Tuning an antibody against a fibronectin type-III domain protein

The target is a fibronectin type-III domain-containing protein from Burkholderiales, and the sequence here may be just one domain of it. The site is a patch of beta strands and adjoining loops, and the binder is an antibody Fv.

Target sequence: MTAFTRSFLLRSVAALIISGSLAACGGGGDVTVVASPAVAPLTLALTRVGPEAVQVDWSDDSYVASFQVVRDGYPLATVTTTSLVDASVLVNETYCYQVQGYDAAGQLVAATSSGCITIIP

Starting design: VH: QVQLQESGAGLVKPSETLSLTCGVAGGSIRGNPWSWIRQPPGKGLEWIGEILVGVGANYNPSLKSRVTISVDTSKSQFSLKLSSVTAADTAVYYCARGGRLRYNNSGFDYWGQGTLVTVSS VL: DIQMTQSPSILSASVGDRVTITCRASQSISNRLAWYQQKPGKAPTLVIYDASTLQSGVPSRFSGTESGTEFTLTISSLQPDDFATYYCQQKYYAPLTFGQGTKLEIK

Predicted structure:
Amino acid sequence: MTAFTRSFLLRSVAALIISGSLAACGGGGDVTVVASPAVAPLTLALTRVGPEAVQVDWSDDSYVASFQVVRDGYPLATVTTTSLVDASVLVNETYCYQVQGYDAAGQLVAATSSGCITIIP
Amino acid sequence: QVQLQESGAGLVKPSETLSLTCGVAGGSIRGNPWSWIRQPPGKGLEWIGEILVGVGANYNPSLKSRVTISVDTSKSQFSLKLSSVTAADTAVYYCARGGRLRYNNSGFDYWGQGTLVTVSS
Amino acid sequence: DIQMTQSPSILSASVGDRVTITCRASQSISNRLAWYQQKPGKAPTLVIYDASTLQSGVPSRFSGTESGTEFTLTISSLQPDDFATYYCQQKYYAPLTFGQGTKLEIK
Repeated sequence: MTAFTRSFLLRSVAALIISGSLAACGGGGDVTVVASPAVAPLTLALTRVGPEAVQVDWSDDSYVASFQVVRDGYPLATVTTTSLVDASVLVNETYCYQVQGYDAAGQLVAATSSGCITIIP
Repeated sequence: QVQLQESGAGLVKPSETLSLTCGVAGGSIRGNPWSWIRQPPGKGLEWIGEILVGVGANYNPSLKSRVTISVDTSKSQFSLKLSSVTAADTAVYYCARGGRLRYNNSGFDYWGQGTLVTVSS
Repeated sequence: DIQMTQSPSILSASVGDRVTITCRASQSISNRLAWYQQKPGKAPTLVIYDASTLQSGVPSRFSGTESGTEFTLTISSLQPDDFATYYCQQKYYAPLTFGQGTKLEIK
């Protein structure tokens, strides 16, 4: 019996994605799978913290060496924290954020979904 | 019409701090990221870092321990300090304006004319 | 870091030629690529941004395309003013990185 933690093993390059369906895999056809490294989901929260300021918060991940905060396709900041205040927003505009986590080798290993906020006066 | 102008000393002694200022005329210093980019004589371009008012600075990791970029909104200026310089830091230094949200996500649309900084005893 | 590899390093051509310069990213960068022209002793000038959008004031003989991680700058009919060094640059993931340049010279 193989004791896998789902987060570690889902990130291993294909050689360790042993049919993680371990319990019920009784045989059947052989499948050779070459998988790309998995991107772990992160949670994202956007909070209005001033008339022209948004606080961006996200969950951490032990494989991430640095986070890149992306706003509408722009790499806004690279940080090692899990929070950023963006005080460059304008009233009556909508901004969409995603946070991307990179390991020490520069590979994308974690990301949030895109989340949007409209700056209401 | 946005215009950028680098200024600062053109000769810096080894181990000292290189210090440059970029003046921004004909447009707001808010709303766009502002970069420093250098080019050793006869060689290619290297991004040093950028600053966005309301967010902060983002640096090339290869220089991060020695570089500080700052902005003075009241003077419409942003600055570069590079500490502990060596002959390898001899280059033409450019300031440049990065793209704005959704309208240019990749390019630097305005550049200063560049200033040569020579590191020599 | 995302590596940007240009080819060729040097391109010799004649006025009127159609020329292409290629830039390959070491990973996907979406359309977050720009092309610059630089003449000796001058700052770079933006030619193409977001892979294929022509910068204002740039002649329509310039165009950019992308396919996967490969990006191409094309000059449809080379003019004397076009002899310069060309750089690509990505802005998908920091640090922002440039290709090593392609020198376009008169044949």

Residues are numbered sequentially along each chain, not by an antibody scheme. At the start, both antibody chains meet target Y74, with the heavy-chain CDR-H2 loop lying against target L76 and D86 to S88, and the light-chain CDR-L3 loop reaching target Q68. Every structure and binding outcome here is computed, not measured. Each mutant is made from the running best and compared with it.

1. What does light-chain K91Y + Y93S do? K91 rests against target Y74 and P75, and Y93 against target Q68 and Y102. Result: predicted binding is much stronger, and this becomes the running best. The new Y91 only grazes target G73 and P75, while S93 hydrogen-bonds to target Q68. Heavy-chain R102 also switches its salt bridge from target D72 to E93. A small hydroxyl side chain may suit the glutamine better than a bulky ring, but neither substitution can be credited alone.

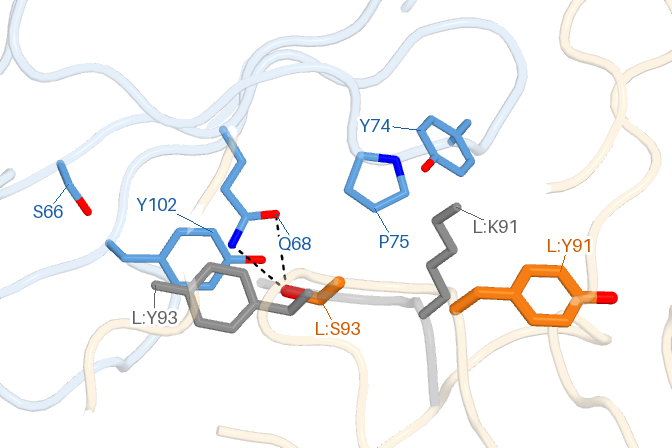
Light-chain K91Y + Y93S near target Q68, Y74, P75 and Y102, with old side chains gray, new ones orange and target residues blue. Here and below, any dashes link polar atoms that lie close in one sampled model; some don't hold up in repeat predictions, and the text doesn't count them.

2. How does heavy-chain V55H fare? This CDR-H2 valine sits against target L76 and D86. Result: computed binding goes down sharply. The mutant cannot be placed reliably on the target, so there are no new contacts to read. Histidine may be too large or too polar for a spot beside a leucine.

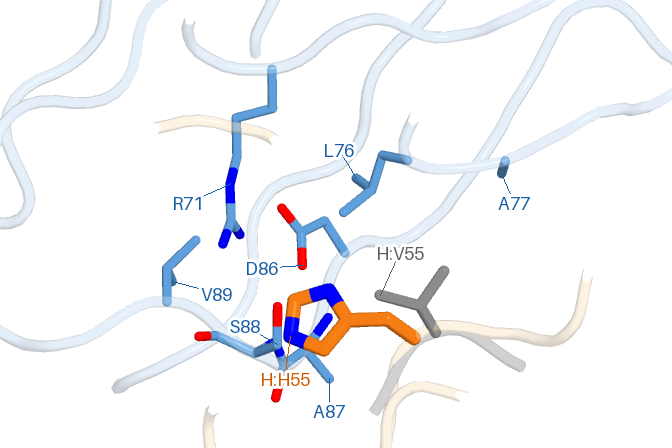
Heavy-chain V55H laid onto the earlier design's pose, near target L76, D86, A87 and S88.

3. What happens with light-chain L96F? The leucine, in CDR-L3, just brushes target P75. Result: the mutant underperforms in silico. F96 presses against target Y74 and P75, but two hydrogen bonds disappear: heavy-chain N58 to target T78, and the light-chain A94 backbone to target Q68. The larger ring may gain its contacts by nudging the rest of the interface out of register.

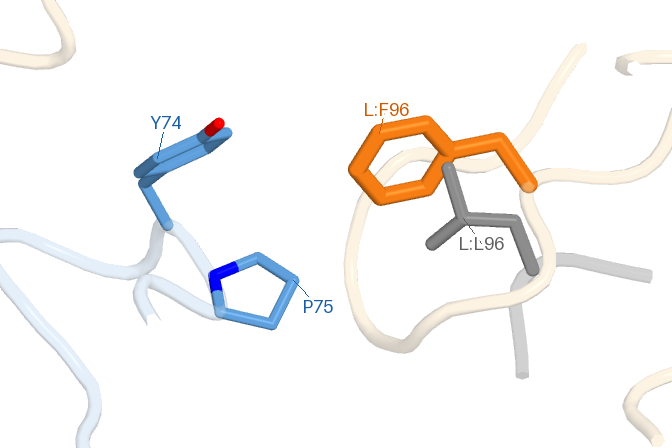
Light-chain L96F with target Y74 and P75.

4. What about heavy-chain E50P + light-chain A94T? E50 lies against target Y74 and hydrogen-bonds to it, while the A94 backbone bonds to target Q68. Result: predicted binding is weaker. T94 keeps the backbone bond, adds hydrogen bonds to target Q68 and T78, and contacts P75, but P50 hardly reaches target Y74. Losing the glutamate's hold on that tyrosine plausibly outweighs the gains, though the two substitutions are not tested separately.

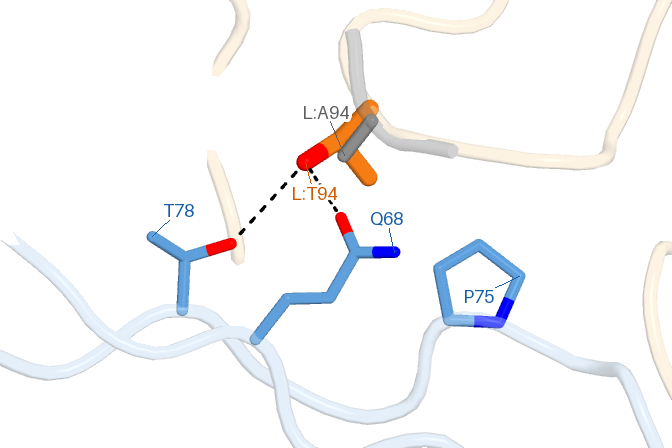
Light-chain A94T with target Q68, P75 and T78.

5. What does a shorter side chain do in light-chain L96V? The leucine's contact with target P75 is only marginal. Result: the substitution is predicted to be very harmful. No dependable binding pose emerges. So faint a contact does not explain the drop, but leucine may help support the neighbouring loops in a way valine cannot.

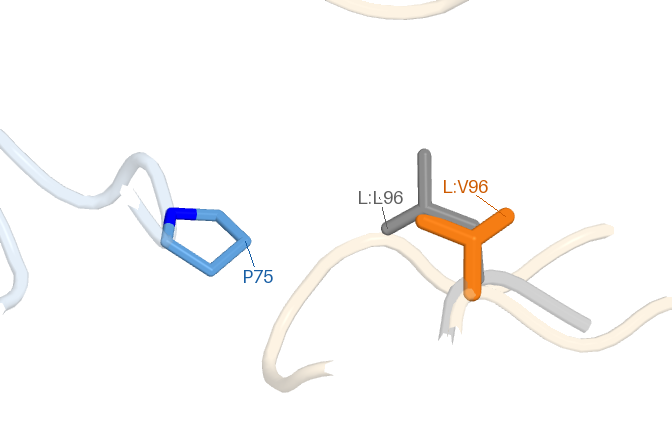
Light-chain L96V with target P75.

6. How do two tyrosines fare in heavy-chain V55Y + N104Y? V55 touches target L76 and D86, and N104, in CDR-H3, hydrogen-bonds to the backbone of target D72. Result: computed binding goes down steeply. The model finds no convincing complex. Crowding at position 55 would fit the histidine mutant too, although losing the asparagine's bond could also contribute.

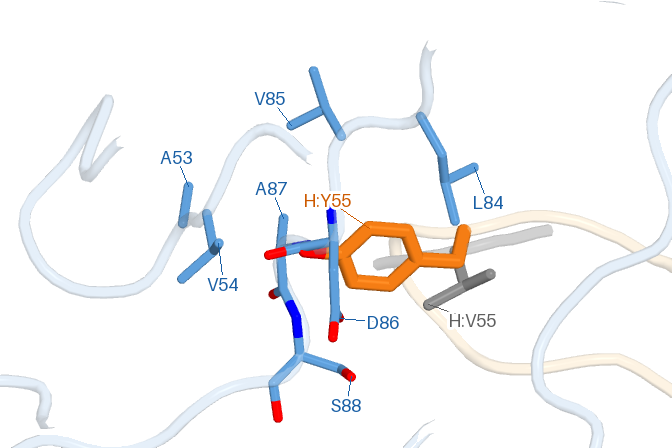
Heavy-chain V55Y overlaid on the earlier design's pose, near target V85, D86, A87 and S88.

7. What is the effect of light-chain L96T? A small polar residue replaces the leucine that skims target P75. Result: predicted binding is much weaker. T96 makes no lasting target contact. Heavy-chain R102 gains contact with target Y95, but the same two hydrogen bonds vanish as with L96F. With larger, smaller and polar replacements all falling behind, leucine's particular shape probably helps position the interface.

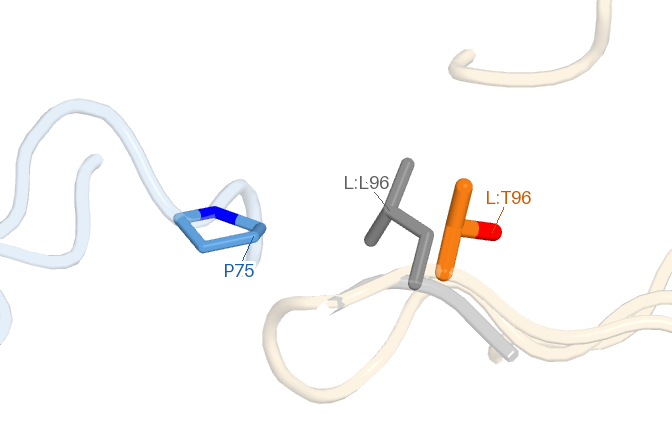
Light-chain L96T with target P75.

8. What comes of heavy-chain N58H + light-chain R32H? N58, in CDR-H2, rests on target A77 and hydrogen-bonds to T78, while R32, in CDR-L1, lightly touches target D72 and G73. Result: the pair underperforms in silico by a wide margin. H58 keeps the A77 contact but loses the T78 bond, and H32 settles against target G73, bonding to its backbone. Heavy-chain R30 gains a salt bridge to target E52, while heavy-chain R102 loses its bridge to target E93. The lost polar links may matter, but these mixed changes do not clearly explain the drop.

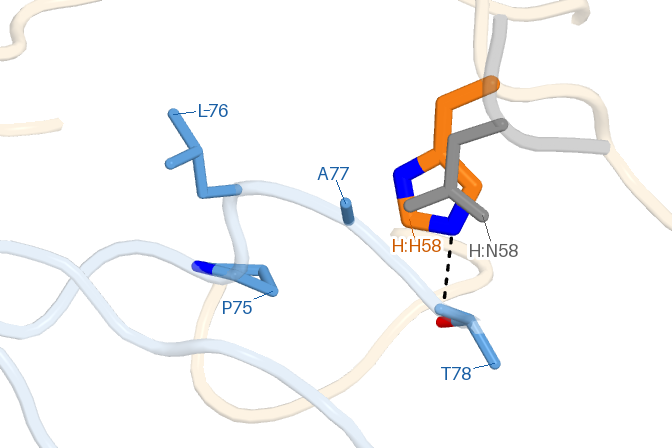
Heavy-chain N58H with target P75, L76, A77 and T78.

9. How does heavy-chain N105Y + light-chain Y91F compare? N105, in CDR-H3, has no consistent target contact, and Y91 grazes target G73 and P75. Result: computed binding goes up, and both substitutions join the running best. Y105 now lies against target Y74, while F91 lightly touches target G73, Y74 and P75. The new contact between aromatic residues is a likely contributor, though removing the hydroxyl at position 91 may also help.

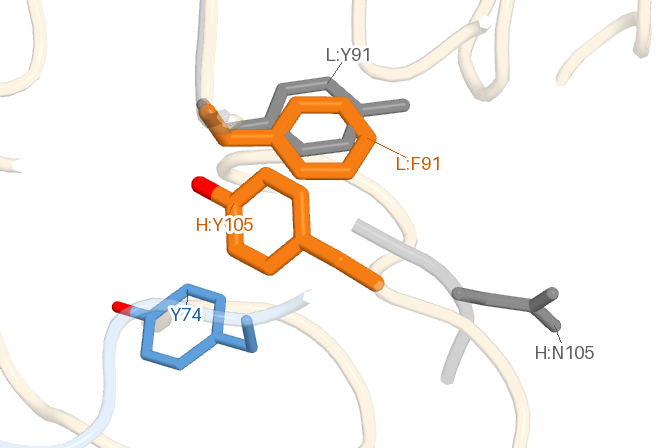
Heavy-chain N105Y + light-chain Y91F with target Y74.

10. What does heavy-chain Y105Q change? It swaps the ring resting on target Y74 for a flexible amide. Result: predicted binding is weaker. Q105 finds no stable partner on the target, and heavy-chain E50 loses its packing against Y74, although light-chain F91 draws closer to that tyrosine. Since F91 is still present, the comparison suggests that Y105 contributes in its own right.

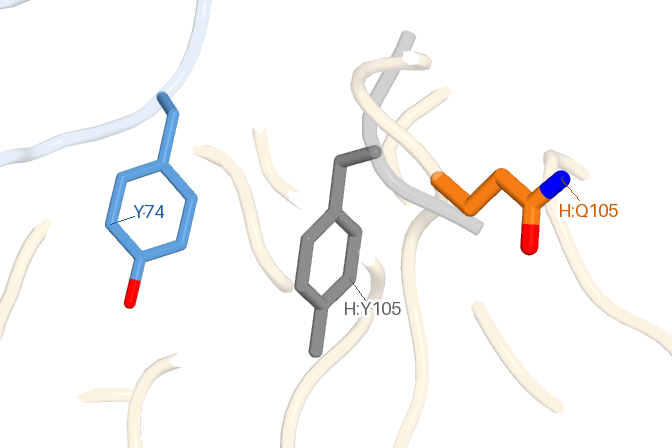
Heavy-chain Y105Q with target Y74.

11. What follows from adding a side chain with heavy-chain G54M? This CDR-H2 glycine forms a backbone-to-backbone hydrogen bond with target A87. Result: computed binding goes far down. The complex has no trustworthy pose. Glycine allows close approach and unusual backbone angles, and the bond to A87 may depend on either.

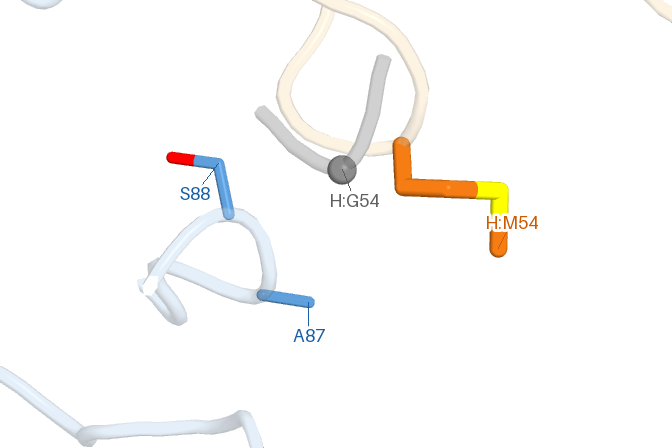
Heavy-chain G54M laid onto the earlier design's pose, beside target A87 and S88.

12. And heavy-chain G54H + L101Q? G54 pairs with the backbone of target A87, while L101, in CDR-H3, leans on target Y74. Result: the combination is predicted to be highly harmful. It yields no reliable placement on the target. Replacing the glycine could be enough, as G54M suggests, so the effect of the polar glutamine remains unknown.

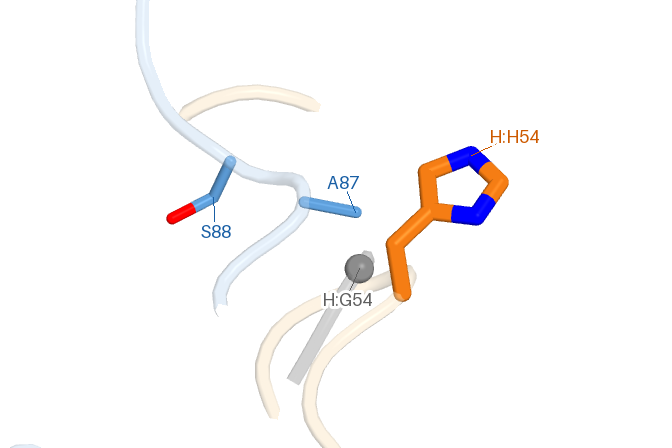
Heavy-chain G54H overlaid on the earlier design's pose, beside target A87 and S88.

13. How does light-chain A94L do? The alanine hydrogen-bonds to target Q68 through its backbone. Result: computed binding is about unchanged, and the running best keeps alanine. L94 retains the bond and adds contact with target P75 and A77. Meanwhile, heavy-chain N58 gives up its contacts with target A77 and T78 and bonds to the L76 backbone instead. The gains and losses may roughly cancel.

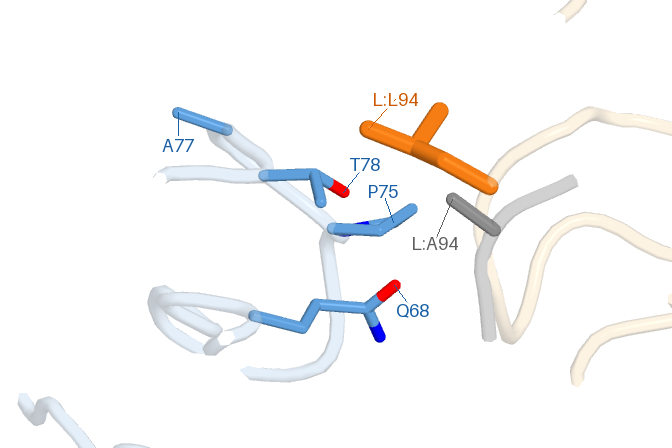
Light-chain A94L with target Q68, P75, A77 and T78.

14. What happens with heavy-chain L52A? The leucine, in CDR-H2, sits against target S88. Result: predicted binding is far weaker. No well-defined complex is found. Alanine probably leaves a gap where the larger hydrophobic side chain meets the target, and it may also unsettle the loop carrying heavy-chain G54 and V55.

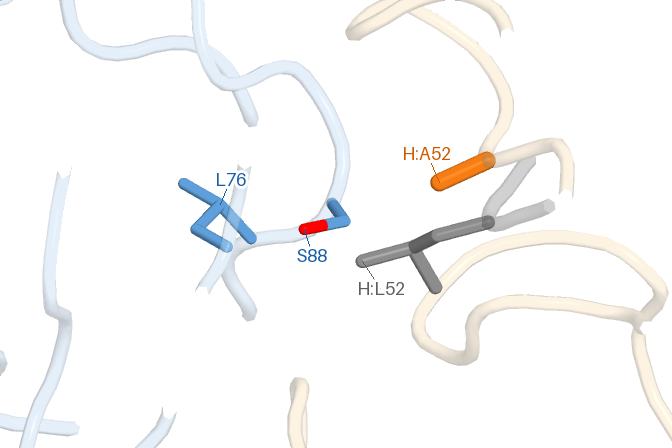
Heavy-chain L52A with target L76 and S88.

15. What about heavy-chain G54P + light-chain R32Q? G54 makes the backbone bond to target A87, and R32 brushes target D72 and G73. Result: the mutant underperforms heavily in silico. Its pose is too uncertain to interpret. Proline restricts the backbone and lacks an amide hydrogen, making it a likely cause in line with the other G54 mutants, though R32Q is not tested alone.

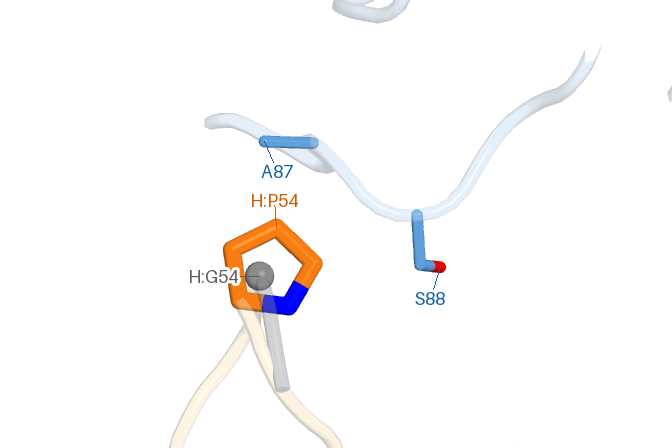
Heavy-chain G54P laid onto the earlier design's pose, beside target A87 and S88.

16. What does an added methyl group do in heavy-chain G98A? This CDR-H3 glycine makes no persistent target contact. Result: the mutant outperforms the running best in silico and replaces it. A98 just reaches target Y74. Heavy-chain Y105 gains a hydrogen bond to target R71, while heavy-chain R102 loses its packing against target E93. The methyl may fill a small space or steady the loop in a shape that suits Y105.

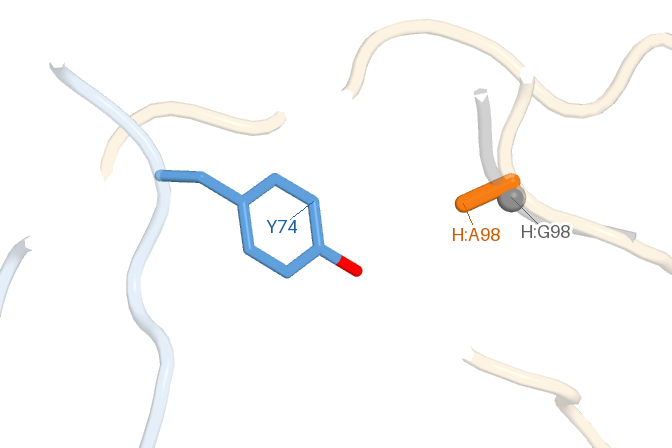
Heavy-chain G98A with target Y74.

The best design overall is mutant 16, which differs from the start by heavy-chain G98A + N105Y and light-chain K91F + Y93S. Its predicted binding is much stronger than the starting design's, and its interface is modelled with confidence.

Final design: VH: QVQLQESGAGLVKPSETLSLTCGVAGGSIRGNPWSWIRQPPGKGLEWIGEILVGVGANYNPSLKSRVTISVDTSKSQFSLKLSSVTAADTAVYYCARAGRLRYNYSGFDYWGQGTLVTVSS VL: DIQMTQSPSILSASVGDRVTITCRASQSISNRLAWYQQKPGKAPTLVIYDASTLQSGVPSRFSGTESGTEFTLTISSLQPDDFATYYCQQFYSAPLTFGQGTKLEIK

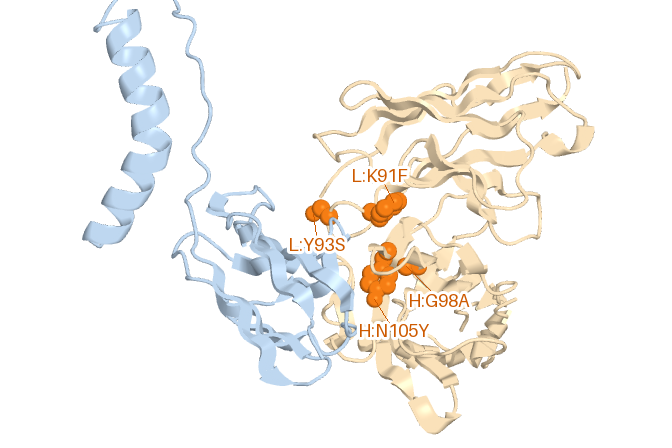
The whole final complex, with the target pale blue, the binder pale orange and side chains that differ from the start as orange spheres.

What does this target want from a binder? The predictions favor surrounding target Y74 from both chains: heavy-chain P33 against it, a hydrogen-bonding glutamate at heavy-chain 50, and aromatic rings at heavy-chain 105 and light-chain 91. Nearby, alanine is preferred to glycine at heavy-chain 98. In the final model, heavy-chain Y103 also covers target D72 and Y95, and light-chain R32 bonds to the backbone of target G73.

Against target L76 and D86 to S88, the predictions favor leaving heavy-chain CDR-H2 as it is, with leucine at 52, glycine at 54 and a compact valine at 55. The target's polar residues are met by hydrogen bonds: T78 by heavy-chain N58, and Q68 by light-chain S93 and the backbone of light-chain 94, where alanine and leucine do about equally well.

The changes to avoid, on these predictions, are any side chain at heavy-chain 54, a ring at 55, a trimmed side chain at 52 and probably proline at 50. Light-chain L96 is also best kept, even though it scarcely meets the target. Extra contact at one position is a poor guide unless the rest of the modelled interface holds together.